Client: My target is a Priestia protein containing a group II intron maturase-specific domain. The site is a mostly helical surface rich in lysine, arginine and aromatic residues.

Target sequence: MIKPSKDSIKKAKGKIKDTFAVMRGRPIKEIIRVLNPIIRGYGQYWKHVVSKKTFGYMDNYVFLKIRKHLRQLHPKKSWKWIRERYFKKPHHGGNDRWVLTCPLTLTNIQLLKMSWIKIERHVMVAYKNSPDDPSLKEYWERRDRKVFNSENTLDRMKLARKQGYRCTLCKHTLQNGEKVTVRNLEVATGKAAKLVHVPCIK

Starting 76-residue minibinder: DDDDFNEEYDDELEEALEDALDRIYDAFKREGLLDDFERFRDYAFRNDGFDDVMLQFARALKSGSAKDIFERLLAQ

A model of the two together, with the target as the first chain:
């Protein structure tokens, strides 16, 4: 159990391949919900093996399957269009830039990357319980607050405090990993500078 | 014509891309440059010609190192 066997990797790839075959044509939300438990299960099985390169390899294999699935859903759309619609930064604030994300604003769940299990053991303990787990709400809020503070100026931080760290347009937290910007918005006392999520501007 | 998508073509392309990924990964690994493989993956992801980048890189590996091929790509 020091390293994943070749048979174990082959079984995992086969499970992923079969899942995409069964789910051909299904929306990305359904793919993410089915794949996350599979990825988490294999990652937990392998977490005791020193092989982050195996996790990276598996993430690339999953990506090729996702690419085929999305091209089959959108056969006349360019890769640029697909990339911009379906891939976002991670909600938990890591360094990855290309995380498969449901494009619906209210249901923007993300696909787990297997490589996150090893590097983010503290996050994976929290991630095992899902970002929606209320028992880990303070942990996720602390992580998101730290990322927000590193990406924004002191003046923007003052605005965020005045807004209770909520986007004026969608009312959800500003500290969710999305880019923020300042907009002058009409409020009860006239126009005021407010922080909003960039995707919420429309 | 183009609206009648050929599933056989997609399957052949997928197999070629999987083979290309395996060959590219193995080449960077043999050269001790897996950090550069991650940079290549990011480059290919951003390229609108993702399929061509992958397939041409894998083809070029028959006569060159992954390091040299990637350096030439970045110089473009």
């Amino acid at each position: 159990m020091i390293k994943p066997s070749k048979d174990s990797i082959k079984k995992a790839k086969g499970k992923i391949k079969d899942t995409f075959a069964v789910m051909r044509g299904r929306p990305i939300k359904e793919i993410i919900r089915v794949l996350n438990p599979i990825i988490r299960g294999y990652g937990q099985y392998w977490k005791h093996v020193v092989s982050k390169k195996t996790f990276g390899y598996m993430d690339n294999y999953v990506f090729l399957k996702i690419r085929k699935h999305l091209r089959q859903l959108h056969p006349k759309k360019s890769w640029k269009w697909i990339r911009e619609r379906y891939f976002k930064k991670p909600h938990h604030g890591g360094n990855d830039r290309w995380v498969l994300t449901c494009p619906l604003t209210l249901t923007n769940i993300q696909l787990l990357k297997m490589s996150w299990i090893k590097i983010e053991r503290h996050v994976m303990v929290a991630y095992k319980n899902s970002p929606d787990d209320p028992s880990l709400k303070e942990y996720w809020e602390r992580r998101d607050r730290k990322v927000f503070n590193s990406e924004n100026t002191l003046d923007r931080m003052k605005l965020a405090r005045k807004q209770g760290y909520r986007c004026t347009l969608c009312k959800h937290t500003l500290q969710n990993g999305e880019k923020v910007t300042v907009r002058n918005l009409e409020v009860a006392t006239g126009k005021a500078a407010k922080l909003v999520h960039v995707p919420c501007i429309k | 014509d183009d609206d009648d998508f050929n599933e056989e073509y997609d399957d052949e392309l997928e197999e070629a891309l999987e083979d290309a990924l395996d060959r590219i990964y193995d080449a960077f690994k043999r050269e001790g440059l897996l950090d550069d493989f991650e940079r290549f993956r990011d480059y290919a992801f951003r390229n609108d010609g993702f399929d061509d980048v992958m397939l041409q890189f894998a083809r070029a590996l028959k006569s060159g190192s992954a390091k040299d091929i990637f350096e030439r790509l970045l110089a473009q």

Consultant: The structures and effects discussed here are computed predictions, plausible but unmeasured. Each mutant is compared with the parent sequence, meaning the best design so far.

Client: Take D2->K, D48->F and F50->L. In the binder's loops, D2 has no steady contact and D48 forms a salt bridge with target R83. F50, in helix 3, rests against target F63, L64 and R67. Is predicted binding up, down or flat?

Consultant: Down. F48 lies against target W79 and R83, but neither K2 nor L50 holds a contact. Losing the ring at 50 or the salt bridge may be responsible.

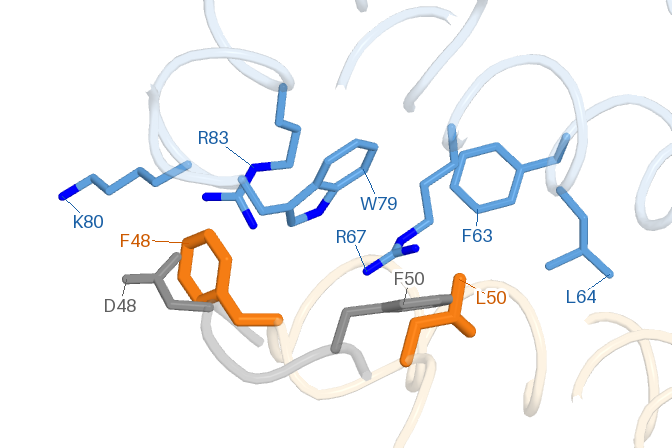
D48->F and F50->L near target F63, L64, W79 and R83, with old side chains gray, new ones orange and target residues blue. In every panel, a dashed line is a polar contact in that particular model; the description keeps to bonds found in a majority of the models.

Client: L21->K changes a helix 1 residue touching target N60 and L64, and D48->I removes the bridge to R83. Does modelled binding go down?

Consultant: Yes, sharply, and no reliable binding pose emerges. A charge in the nonpolar contact at 21 is a plausible cause, though either substitution could contribute.

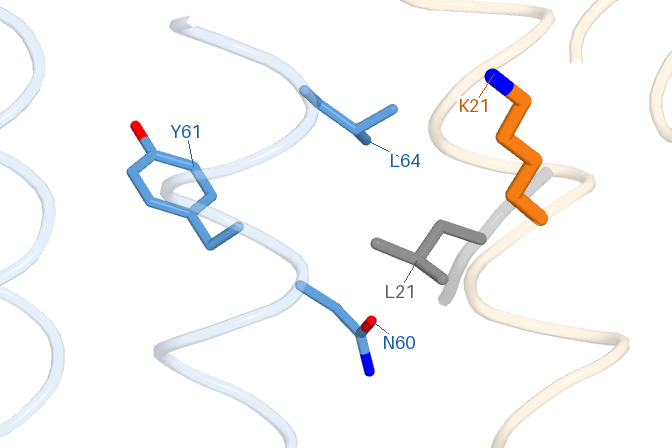
L21->K overlaid on the parent pose, near target N60, Y61 and L64.

Client: L13->F changes a helix 1 residue grazing target R71, and D48->Q neutralizes the partner of target R83. Is this predicted to be the better binder?

Consultant: No, worse. F13 finds no lasting partner, and Q48 only brushes target K80 and R83. Salt bridges to target K68 and R71 also disappear, which may add to the cost.

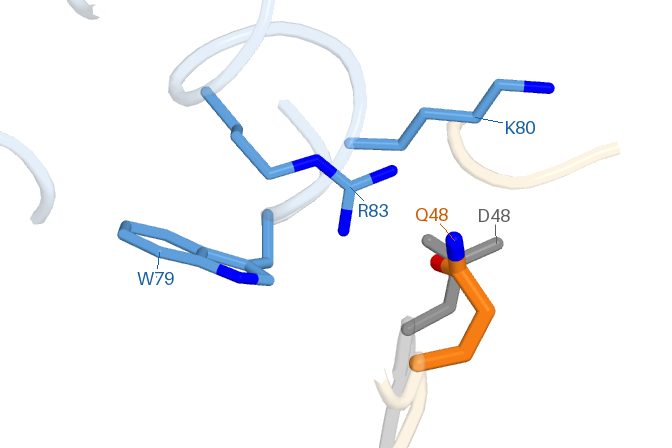
D48->Q near target W79, K80 and R83.

Client: Would I regret ordering L17->G with F50->Y? Helix 1's L17 skims target L64, while F50 contacts F63, L64 and R67.

Consultant: Probably; predicted binding is far worse, with no dependable pose. Glycine may destabilize the helix, and tyrosine's hydroxyl may suit that largely nonpolar patch poorly.

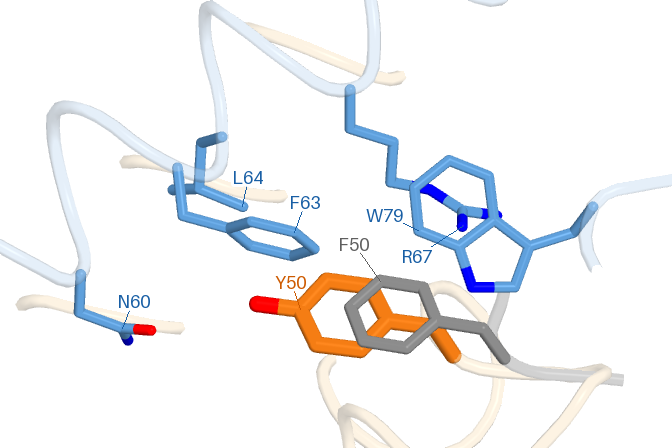
F50->Y near target F63, L64 and R67.

Client: And L13->F alone, at that faint contact with target R71: up, down or flat?

Consultant: Down, in the prediction, so it needs no help from D48->Q to do harm. F13 has no steady contact, while binder D42 loses its hydrogen bond to target W98 and binder D51 its bridge to R71. The effect looks indirect.

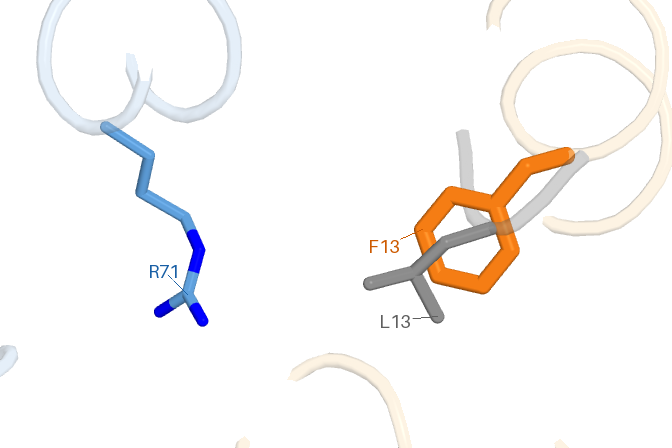
L13->F near target R71.

Client: In helix 2, F45 touches target F63, W79, R83, F87 and W98, with a backbone hydrogen bond to W79. Does expected binding fall after F45->I?

Consultant: No, it rises, and this becomes the parent sequence. I45 nestles against target F63, R83 and W98, with backbone bonds to both W79 and R83. The smaller hydrophobic side chain may let the backbone settle better.

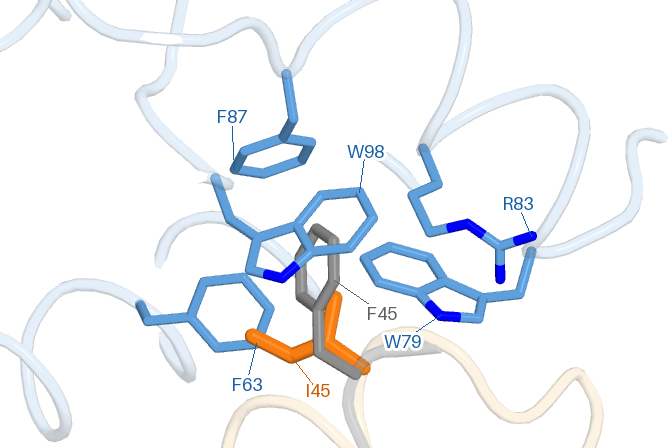
F45->I among target F63, W79, R83, F87 and W98.

Client: Consider E7->R, L21->K and I45->E. Helix 1's E7 pairs with target R24, L21 touches N60 and L64, and I45 sits against F63, R83 and W98. Is this a better binder?

Consultant: No, it is predicted far worse and cannot be placed with confidence. It probably suffers from charges entering nonpolar contacts and from arginine facing target R24.

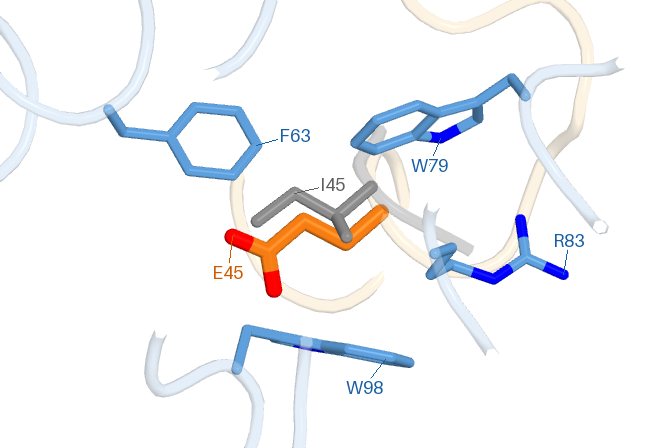
I45->E overlaid on the parent pose, near target F63, W79, R83 and W98.

Client: In helix 2, R41 hydrogen-bonds to target N60 but lies near the like-charged K113, and D42 bonds to target W98. Would I regret R41->M with D42->E?

Consultant: No, predicted binding improves greatly, and both join the parent sequence. M41 rests on target N60, while E42 keeps the W98 bond, lies against that ring and bridges to R97. Reduced repulsion and longer reach may both help.

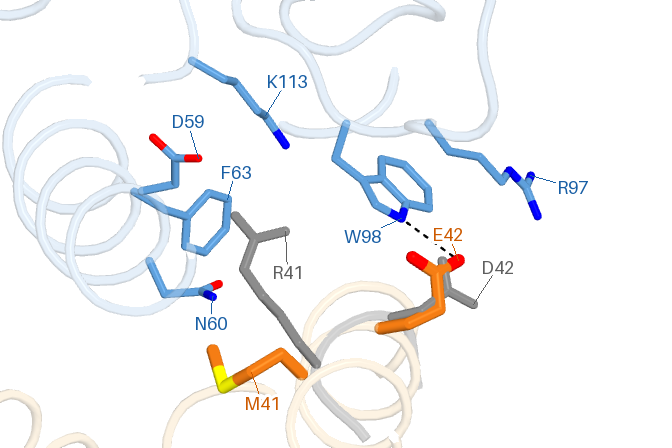
R41->M and D42->E near target N60, R97, W98 and K113.

Client: Now L21->H, L34->E and F50->Q. L21 currently touches target Y57, N60, Y61 and L64, helix 2's L34 touches K53, and F50 covers F63, L64 and R67. Up, down or flat?

Consultant: Far down, as modelled. H21 and E34 keep most of those contacts, but Q50 holds only target R67, with a hydrogen bond. Lost hydrophobic packing is a likely cause.

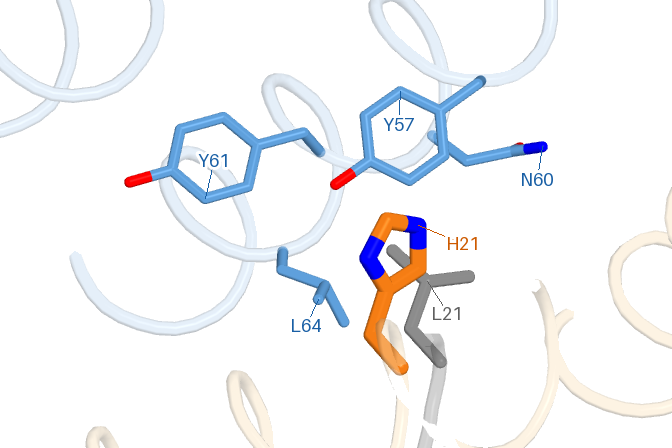
L21->H near target Y57, N60, Y61 and L64.

Client: Does binding drop with L21->W, M41->S and I45->F? L21 occupies that same patch, M41 touches target N60, and I45 touches F63 and W98.

Consultant: Yes, a large drop is predicted, and the pose shifts. W21 loses target Y57 and Y61, and S41 hardly reaches N60, although F45 recovers its broad contacts. Mismatched side-chain sizes may be the trouble.

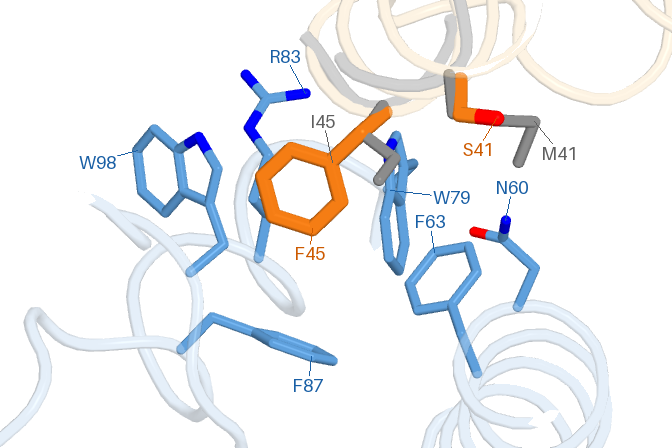
I45->F and M41->S near target N60, F63, W79 and W98.

Client: A44, in helix 2, has no steady target contact. Is A44->E predicted to bind better?

Consultant: No, worse. E44 forms a salt bridge with target R143, but the binder shifts, losing E42's bridge to target R97 and I45's backbone bond to R83. The new attraction may draw it out of a better position.

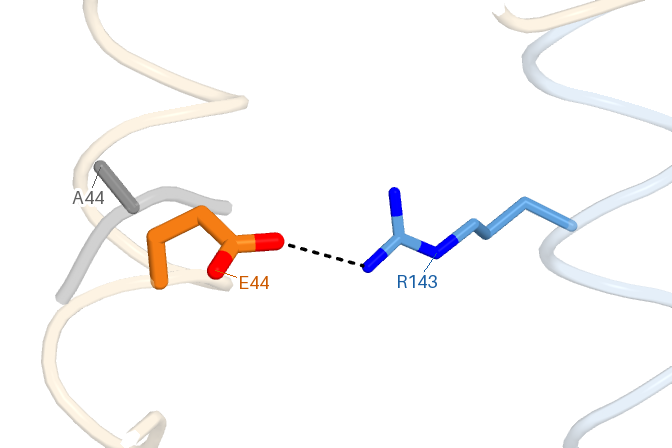
A44->E near target R143, with the parent binder overlaid on the mutant's pose.

Client: Is D4->S with E18->R an order I'd regret? Loop residue D4 pairs with target K76, and helix 1's E18 pairs with target K65 and touches Y61.

Consultant: Probably; computed binding is much worse, without a trustworthy pose. Both acids facing those lysines are gone, and R18 may repel target K65.

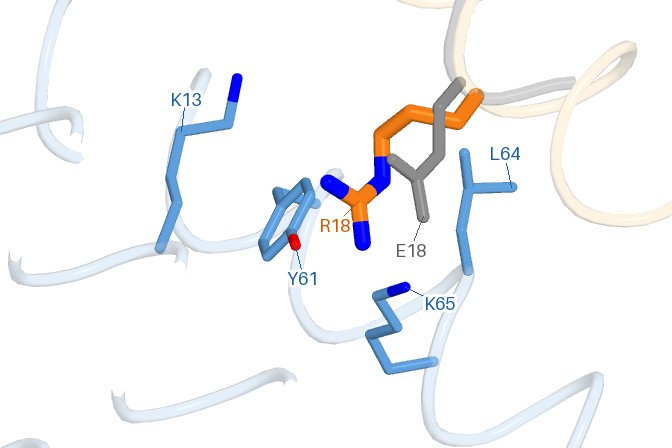
E18->R overlaid on the parent pose, near target K13, Y61 and K65.

Client: L13->Q replaces the leucine that grazes target R71. Up, down or flat?

Consultant: About flat in the prediction, so the parent sequence stays. Q13 has no steady contact, and binder D51 regains its bridge to target R71 without clear benefit. The contacts don't explain why glutamine is tolerated where phenylalanine is not.

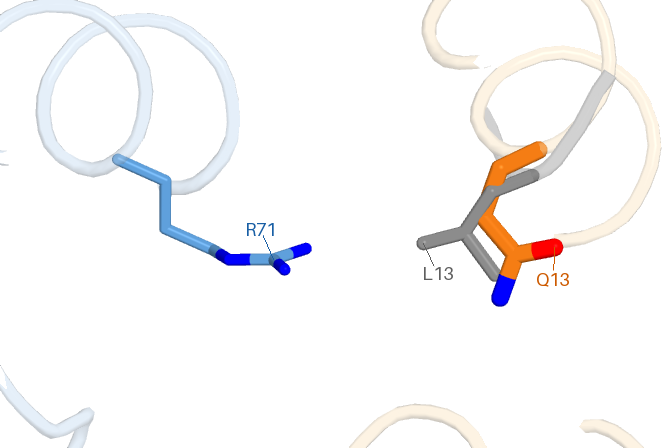
L13->Q near target R71.

Client: In helix 1, L17 skims target L64 and R67, L21 touches Y57, N60, Y61 and L64, and Y25 rests on Y57 and bonds to K53's backbone. Do L17->W, L21->S and Y25->F together lower binding?

Consultant: Yes, predicted binding falls steeply. W17 reaches target R71, S21 scarcely meets N60 and L64, and F25 keeps Y57 but loses the hydrogen bond. Shrinking position 21 is a likely contributor.

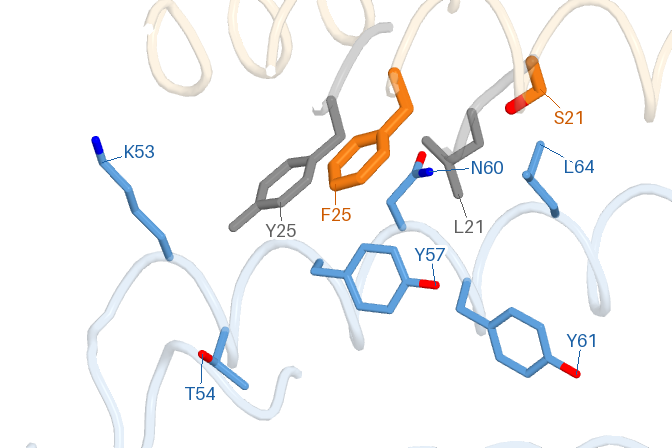
L21->S and Y25->F near target K53, Y57, N60 and L64.

Client: Do D22->I, D48->W and F50->D make a better binder? Helix 1's D22 hydrogen-bonds to target Y57, D48 pairs with R83, and F50 covers F63, L64 and R67.

Consultant: No, the prediction is far worse, with no convincing pose. Two polar partners are removed and a charge replaces a hydrophobic ring; any of these could matter.

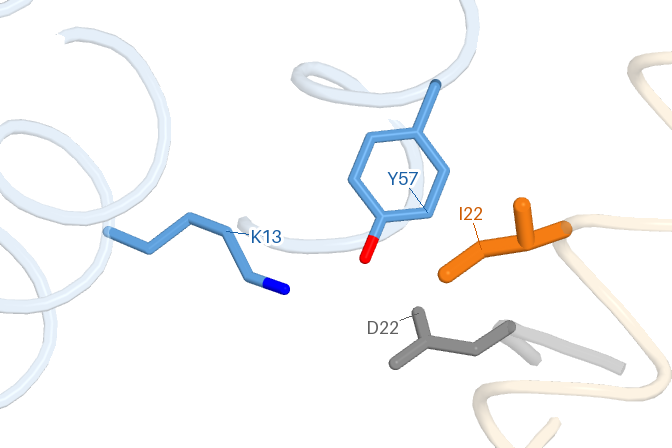
D22->I overlaid on the parent pose, near target K13 and Y57.

Client: Would I regret F5->Y, E14->Q and R46->E? Loop residue F5 has no steady contact. Helix 1's E14 pairs with target K65 and touches K68. Helix 2's R46 lies on target W98, close to R97, with a backbone bond to R83.

Consultant: No, expected binding improves, and all three enter the parent sequence. Y5 hydrogen-bonds to target Q72 and touches P75. Q14 bonds to target R71 and L64's backbone. E46 bonds to target W98 and turns likely repulsion from R97 into a salt bridge. Each could contribute.

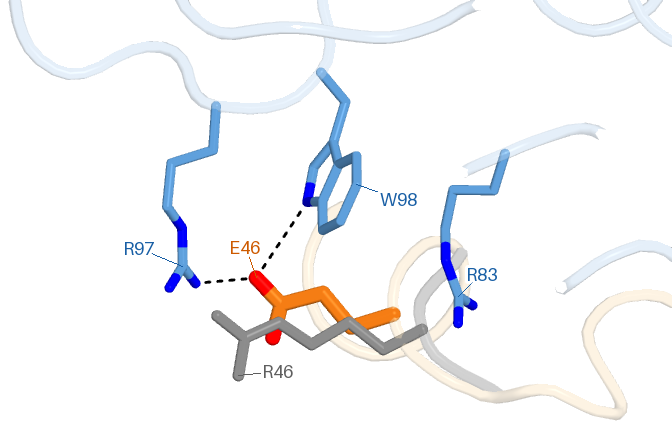
R46->E near target R83, R97 and W98.

Client: Loop residue N47 makes a backbone hydrogen bond to target W79. With N47->S, is modelled binding up, down or flat?

Consultant: Roughly flat, so N47 stays. S47 keeps that bond and adds one to target R83. Both use the backbone, which may be why this side-chain swap matters little.

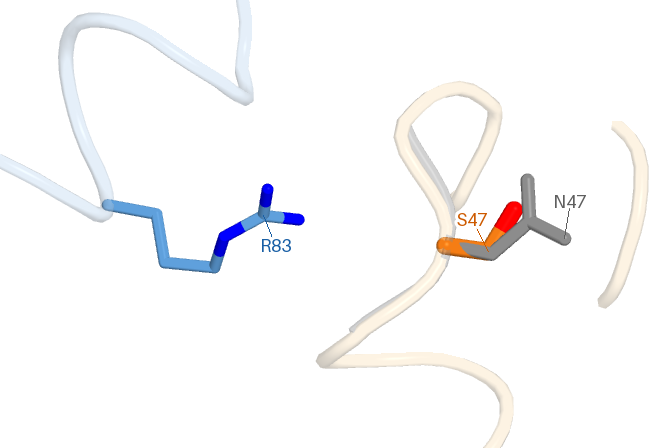
N47->S near target R83.

Client: Q14 touches target K68 and bonds to L64 and R71, while M41 rests on N60. Does binding go down after Q14->E with M41->T?

Consultant: Yes, it is predicted to. E14 bridges to target K65 and K68, and T41 hydrogen-bonds to N60. However, binder Y5, D10 and F50 lose contacts with target P75, K68 and W79 respectively, which may outweigh the gains.

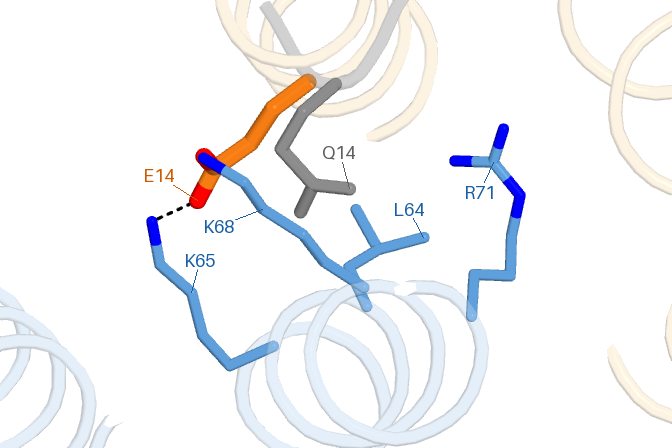
Q14->E near target L64, K65, K68 and R71.

Client: Which design is best overall?

Consultant: The one carrying F5->Y, E14->Q, R41->M, D42->E, F45->I and R46->E. It is predicted to bind far better than the start, with a confidently modelled interface.

Its sequence: DDDDYNEEYDDELQEALEDALDRIYDAFKREGLLDDFERFMEYAIENDGFDDVMLQFARALKSGSAKDIFERLLAQ

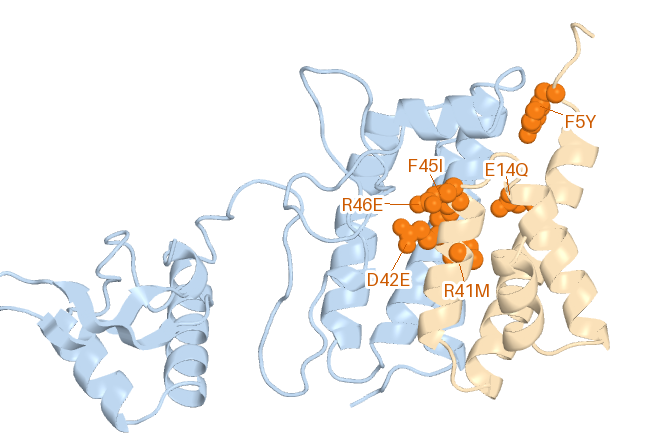
The whole final complex, with the target pale blue, the binder pale orange and side chains that differ from the start as orange spheres.

Client: So what does this target want from a binder?

Consultant: The predictions favor a hydrophobic center with well-fitted side chains: leucine at binder position 21 against target Y57, Y61 and L64, isoleucine at 45 against F63 and W98, and phenylalanine at 50 against F63, L64, R67 and W79. Of these, only isoleucine's advantage over phenylalanine at 45 is seen in isolation.

Around that center, they favor acids facing the target's positive charges: binder D4 with K76, E7 with R24, E18 with K65, E42 and E46 with R97, and D48 with R83. Uncharged residues also belong to the favored combinations, with Y5 and Q14 making hydrogen bonds and M41 lying against target N60.

They argue against polar or charged replacements in the center, positive residues facing the basic rim, and phenylalanine at 13. An extra salt bridge is also best avoided when it comes with a displaced binder, as with A44->E.